Sequence variants of a nanobody designed against a gammaproteobacterial amidohydrolase

The target was a predicted amidohydrolase from Gammaproteobacteria.

Target sequence: MESGKIRFALAQHKAIKGNIKENLNRHKQFCSKAAQLGADIITFPELSLTGYEPSLLNDLAIDMSSTHVHELSQFAVSNSIVVIAGCPIKSGQSKPYIGAIICHPSGEVDFYSKQYLHQGESEFCVAGSVNYFFNVNKIKIALAVCADFTEPRHQSDAFTEKAVVYLVSALISKEGFSQDSALLSRIAIKIRTPVLLSNFLGKTGDWDTAGKCSVWDKEGNAVVQGSPSEEGLTLCTIENDIIYDINFQPID

Starting nanobody, numbered sequentially rather than by an antibody scheme: DVQLVESGGGLVQPGGSLRLSCAASGFTSSNYIMGWFRQAPGKEREFIGAIRRLYSVLYYAISERGRFTISRDNSKNTLYLQMNSLRPEDTAVYYCAASPRRVAFAEYPEQYEYWGQGTLVTVSS

This is the structural model for those sequences.
Amino acid sequence: MESGKIRFALAQHKAIKGNIKENLNRHKQFCSKAAQLGADIITFPELSLTGYEPSLLNDLAIDMSSTHVHELSQFAVSNSIVVIAGCPIKSGQSKPYIGAIICHPSGEVDFYSKQYLHQGESEFCVAGSVNYFFNVNKIKIALAVCADFTEPRHQSDAFTEKAVVYLVSALISKEGFSQDSALLSRIAIKIRTPVLLSNFLGKTGDWDTAGKCSVWDKEGNAVVQGSPSEEGLTLCTIENDIIYDINFQPID
Amino acid sequence: DVQLVESGGGLVQPGGSLRLSCAASGFTSSNYIMGWFRQAPGKEREFIGAIRRLYSVLYYAISERGRFTISRDNSKNTLYLQMNSLRPEDTAVYYCAASPRRVAFAEYPEQYEYWGQGTLVTVSS
């Protein structure tokens, strides 16, 4: 089997409450920079297009026909980059999913719905029931949205499917970062797989978020960590079980 | 015209294994998503998993983790379902489905345009 090489950009941005248009414009800036830096994939935090606003989820939920999805897809195509952004997604039920939108360079778009909800979220959204995996450059990626990573079954499903990367979009507060970082490190060891984190920066939904988009290798070592105070991209390349070309690039 | 033909169903003892096949013909592009569903008597169709060739996109229902494996032979346009450790409650008609369009939710049967006739799997001693 031919070994793949993939360069990740892990975004940390300050979300504007409920304003998909302004957040999307910011996403485009991040995507352009990631493409210039040679990234094959850029991942944004949980609910990156809206901020973490549980009471607004139903009002802001989108579907596959949304112009915002089309704009993200066009950006993925024109920059030859996979884009993963967060948004509430219409479920056909009274409450939406907390979703991830995966835009491939071919123009294909997939949705993933958060499977495991944080305490209190079930008042505002419904849980997804389906795993999602995909390949970039022959590297299999498992997605997790925030509380998904805290669930042992979500972790073990990635191991059973032989994911090469466990890619996490989250909201992690400054106060919670030490505990969640330790858990993400243990997950990397448990599933023998690098764990990559995209996290918010600044305040969103009553949380003061940590930034610090990070990468843990399969031995649980944190090999790169982004700024606690600057918007930007944490970058790494993964090839043949080696993580290299690591840095953090601020975006003004 | 798109046609999907399932095969490989039959009677199997509990704990046994079965491999189902779905031969596809008439696809107008390489972008079709293909999936497996099943329907037990008196129940609604239940999603098992789906795969799309481009980017090797893979969806699995959580309830079938570890026992069932979906694969696709792109050279033959054939979808496979490997079922292991079969239980009597796996008794159902197994359906292959496909769609040429974007599928927002792979688990929703109404998003699939084409369906096979089904193949019966019976798990009993």

All structures and effects on binding were computed, not measured.

The first mutant, Y55F in CDR2, was predicted to bind far worse than the starting design. Binder Tyr55 had rested against target His104, Pro105 and Ser106, with hydrogen bonds to the backbones of Ser106 and Asn135. The mutant could not be placed reliably on the target, but because phenylalanine lacks only the hydroxyl, that group probably helped anchor the loop.

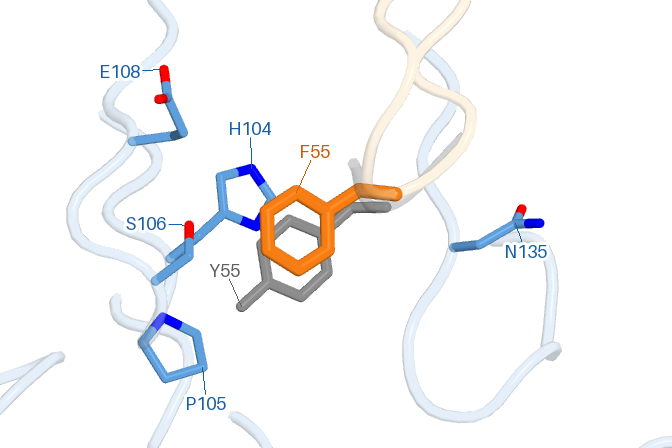
Y55F near target His104, Pro105, Ser106 and Asn135, with the old side chain in gray, the new one in orange and target residues in blue. Here and below, any dashes link polar atoms that lie close in one sampled model; the text counts only contacts that most of the models share.

The CDR2 edit R52K was predicted to stabilize the complex greatly, and this mutant became the current lead. Arg52 had lain against target Glu108 and formed a salt bridge only with Asp110, whereas Lys52 paired with both. Its compact charged tip may have fitted better between the two carboxylates. Elsewhere, binder Val57 gained contact with target Asp110, while binder Tyr59 lost its hydrogen bond to that residue and binder Arg65 its salt bridge to target Asp157.

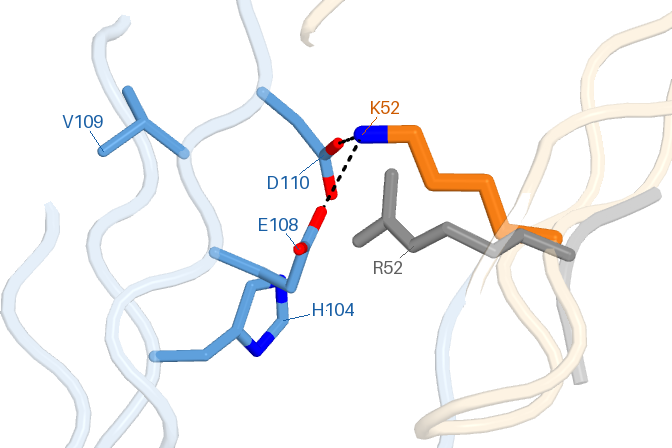
R52K beside target Glu108, Val109 and Asp110.

With V57H, also in CDR2, the nanobody was predicted to bind much worse than the current lead. Valine had touched target Asp110 and Tyr132; histidine hydrogen-bonded to Asp110 and leaned on His104 and Phe134. Binder Tyr55 meanwhile lost its contacts with target His104 and Pro105 and its bond to the Ser106 backbone, suggesting that the larger ring displaced a valuable neighbor.

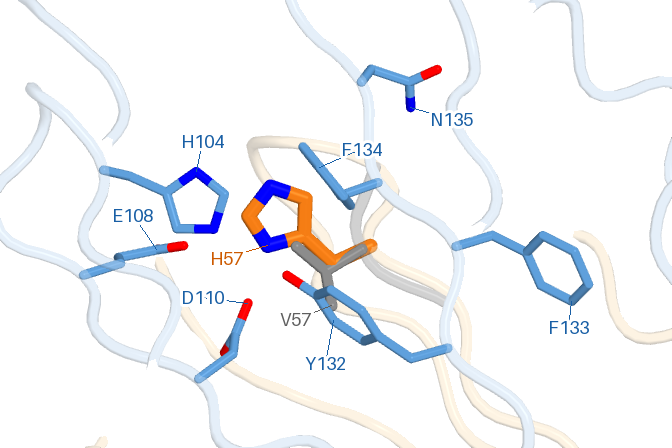
V57H among target His104, Asp110, Tyr132 and Phe134.

Combining Y55W with Y108Q in CDR3 was predicted to destabilize the complex severely. Trp55 covered the same target patch as tyrosine, added Glu108 and hydrogen-bonded to Ser106, but lacked the backbone pairing with Asn135. Binder Tyr108 had hydrogen-bonded to target Tyr97 and the Ser91 backbone, whereas glutamine made no lasting contact. Either edit, or both, could have been responsible.

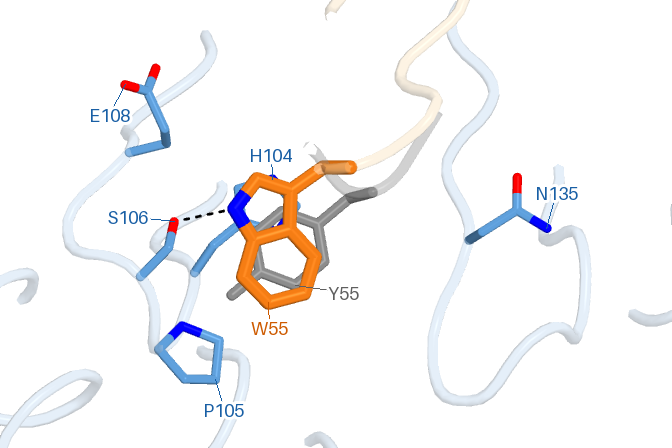
Y55W with target His104, Pro105, Ser106, Glu108 and Asn135.

The CDR3 mutant F105L was predicted to bind worse. Phe105 had spanned a hydrophobic patch formed by target Ile89, Tyr97 and Phe111, of which leucine reached only Tyr97. Hydrophobicity alone was apparently insufficient without the breadth of the aromatic ring.

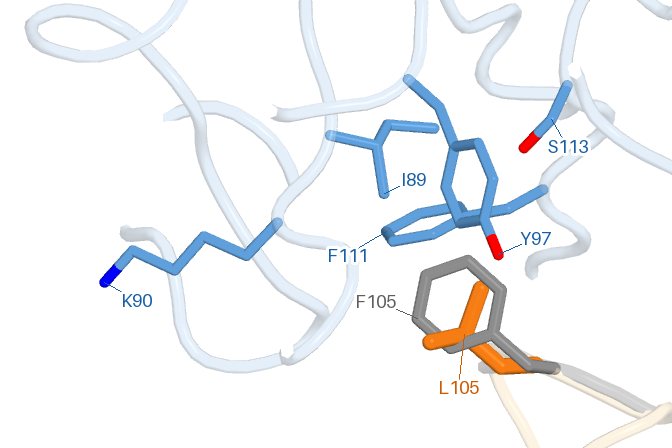
F105L near target Ile89, Tyr97 and Phe111.

Much worse binding was predicted for Y59L in CDR2. Leucine touched target Val130 and Tyr132 just as tyrosine had, so its own contacts did not explain the result. The cost may have been indirect, since binder Val57 lost contact with target Asp110, and binder Ala104 with target Phe111.

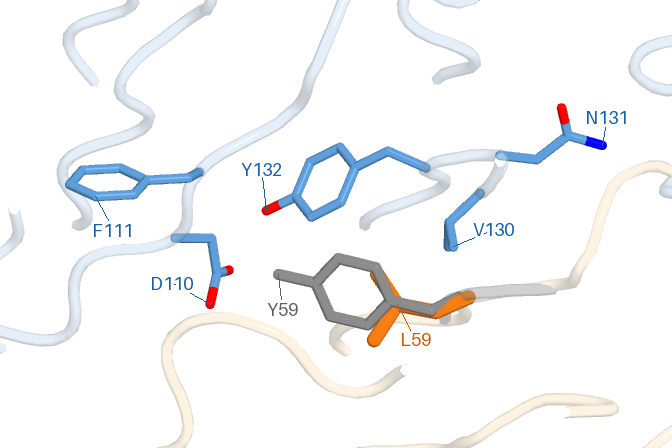
Y59L beside target Asp110, Phe111, Val130 and Tyr132.

The edit V57Y was predicted to destabilize the complex strongly. Valine had sat against target Asp110 and Tyr132, but no dependable bound arrangement emerged for tyrosine. Together with the histidine mutant, this suggested that the site had little room for a ring.

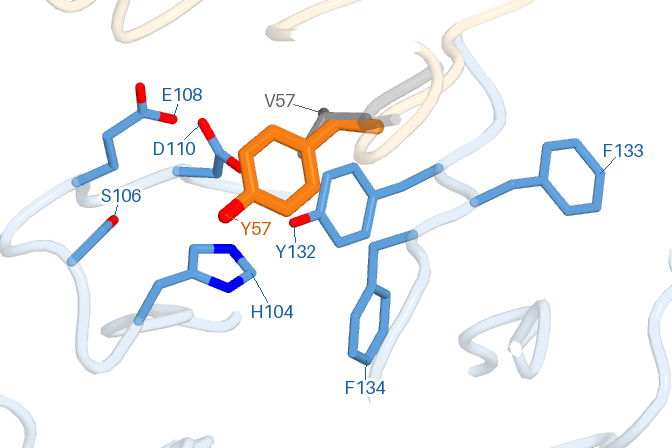
V57Y among target His104, Asp110, Tyr132 and Phe134.

A mutant carrying R102I in CDR3 was predicted to bind worse. Arg102 had stretched along target Met64 and Val109 and hydrogen-bonded to the Gly107 backbone. Isoleucine kept only the Met64 contact, presumably because it is shorter and has no side-chain donor.

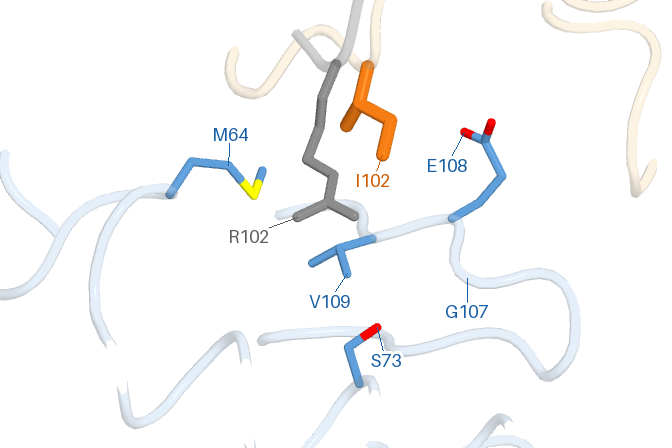
R102I near target Met64, Gly107 and Val109.

Together, V57T and Y108R were predicted to stabilize the complex, and both joined R52K in the current lead. Threonine, close to valine in shape, stayed against target Tyr132 but left Asp110. Binder Arg108 reproduced the hydrogen bonds of tyrosine to target Tyr97 and the Ser91 backbone. Binder Arg65 regained its salt bridge, while binder Tyr55 and Ser56 lost packing against target Pro105 and Asn135, respectively. The contacts gave no clear reason for the gain, and neither edit could be credited alone.

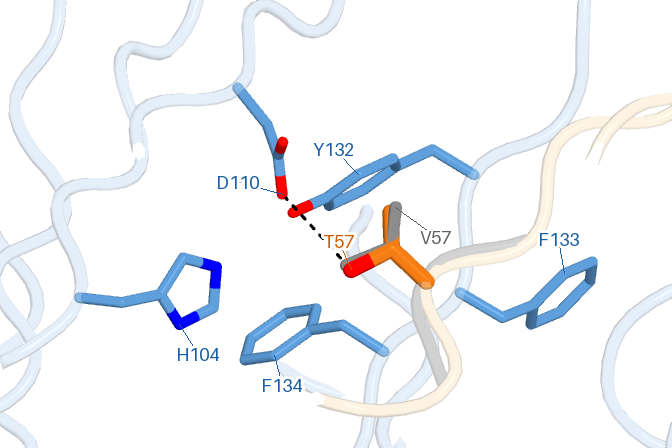
V57T beside target Asp110, Tyr132 and Phe134.

Predicted binding was essentially unchanged by R108K, and arginine was retained. Lysine preserved the hydrogen bond to the target Ser91 backbone but not the one to Tyr97. The latter thus seemed dispensable when a long, positively charged side chain still reached Ser91.

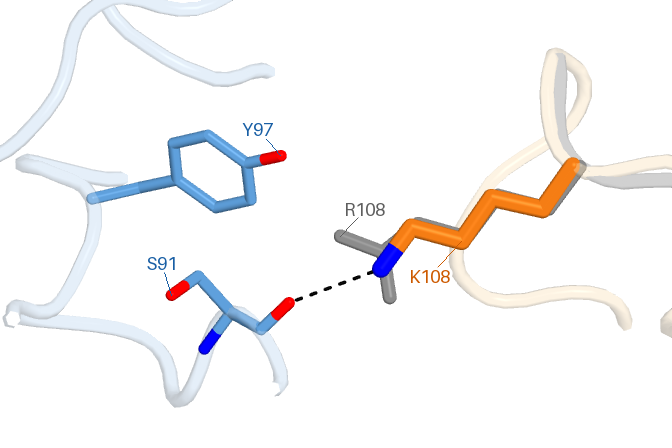
R108K with target Ser91 and Tyr97.

The CDR1 mutant Y32N was predicted to bind better and became the current lead. Neither tyrosine nor asparagine made a persistent contact with the target, so the effect was probably indirect, perhaps through loop conformation. Binder Lys52 and Tyr59 gained hydrogen bonds to the backbones of target Val109 and Phe111, respectively. These may have outweighed the loss of the bond from binder Asn31 to target Glu108 and of the salt bridge from binder Arg65.

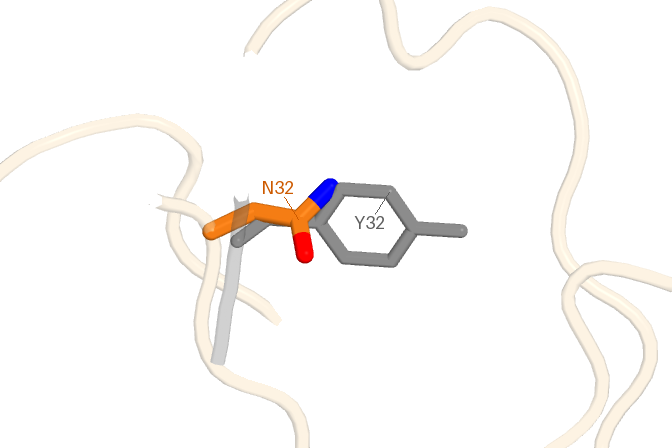
Y32N, with no target residue close enough to be drawn.

Introducing F105D was predicted to destabilize the complex greatly. In place of the ring's packing against target Ile89, Tyr97 and Phe111, aspartate only grazed Lys90 and Tyr97. Binder Tyr55 also lost packing against target Ser106, and binder Arg108 its bond to target Tyr97. A short, charged side chain probably left the hydrophobic patch uncovered and would itself be costly to bury.

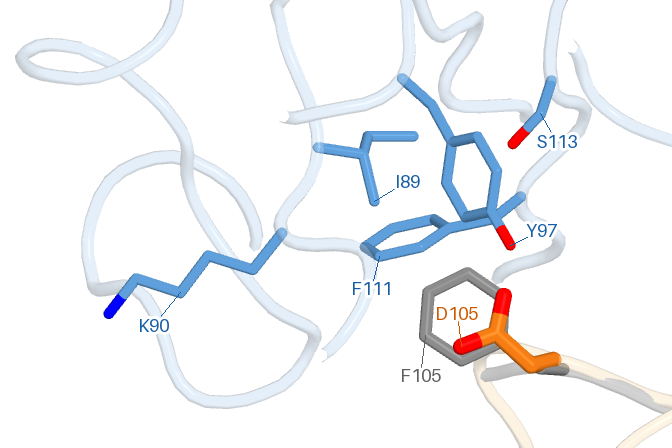
F105D near target Ile89, Lys90, Tyr97 and Phe111.

The double mutant with R102H and R108L was predicted to bind worse than the current lead. His102 still touched target Met64 and Val109, but bonded to the backbone of Val109 instead of Gly107. Leu108, with no polar side-chain group, lost both hydrogen bonds made by arginine and held no stable contact. The bonds from binder Lys52 and Tyr59 to the target backbone also disappeared. The contributions of the two edits could not be separated.

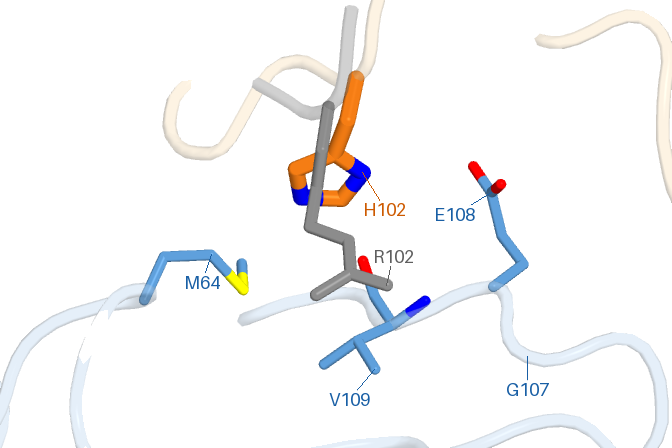
R102H beside target Met64, Gly107 and Val109.

With S56Y in CDR2, the nanobody was predicted to bind about as well as before, and the edit was not kept. Serine had only brushed target Phe133 and Asn135. Tyrosine hydrogen-bonded to Asn135 through its backbone, so the added ring appeared to contribute little.

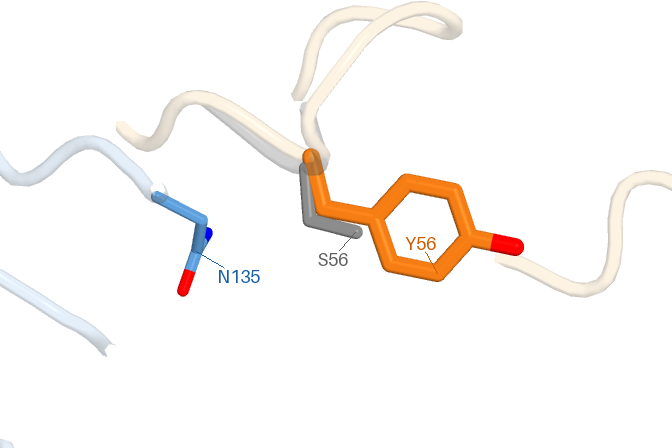
S56Y next to target Asn135.

The best design overall carried Y32N, R52K, V57T and Y108R. Its interface was modelled with confidence, and it was predicted to bind far better than the starting nanobody.

Final sequence: DVQLVESGGGLVQPGGSLRLSCAASGFTSSNNIMGWFRQAPGKEREFIGAIKRLYSTLYYAISERGRFTISRDNSKNTLYLQMNSLRPEDTAVYYCAASPRRVAFAERPEQYEYWGQGTLVTVSS

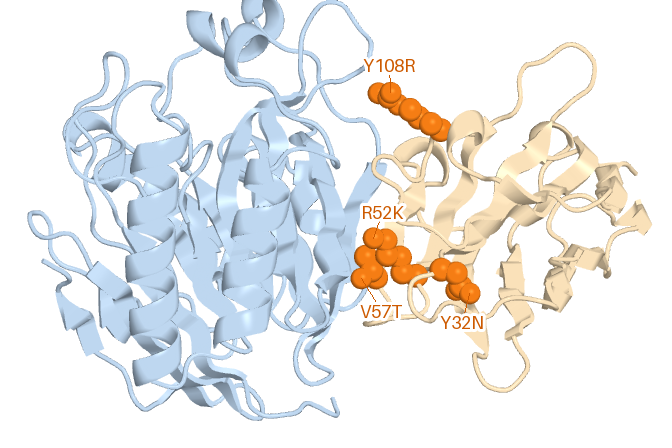
The final complex, with the target in pale blue, the binder in pale orange and side chains that differ from the start as orange spheres.

Against this target, the predictions favored an interface carried mainly by CDR2 and CDR3, with binder Leu58 and Tyr60 paired backbone to backbone with target Phe133 and Asn131. In CDR2, they favored lysine at position 52 to engage target Glu108 and Asp110, tyrosine at 55 to offer both a ring and a hydroxyl to target His104 and Ser106, a small branched residue at 57, and tyrosine at 59. In CDR3, they favored arginine at 102 to reach the target Gly107 backbone, phenylalanine at 105 to cover target Ile89, Tyr97 and Phe111, and a long hydrogen-bond donor such as arginine or lysine at 108 to reach target Ser91. Asparagine was preferred to tyrosine at binder position 32 despite making no steady contact, and position 56 tolerated serine or tyrosine. The predictions argued against removing the hydroxyl at binder position 55, placing a ring at 57, substituting shorter aliphatic residues at 59, 102 or 105, and setting a carboxylate against the hydrophobic patch.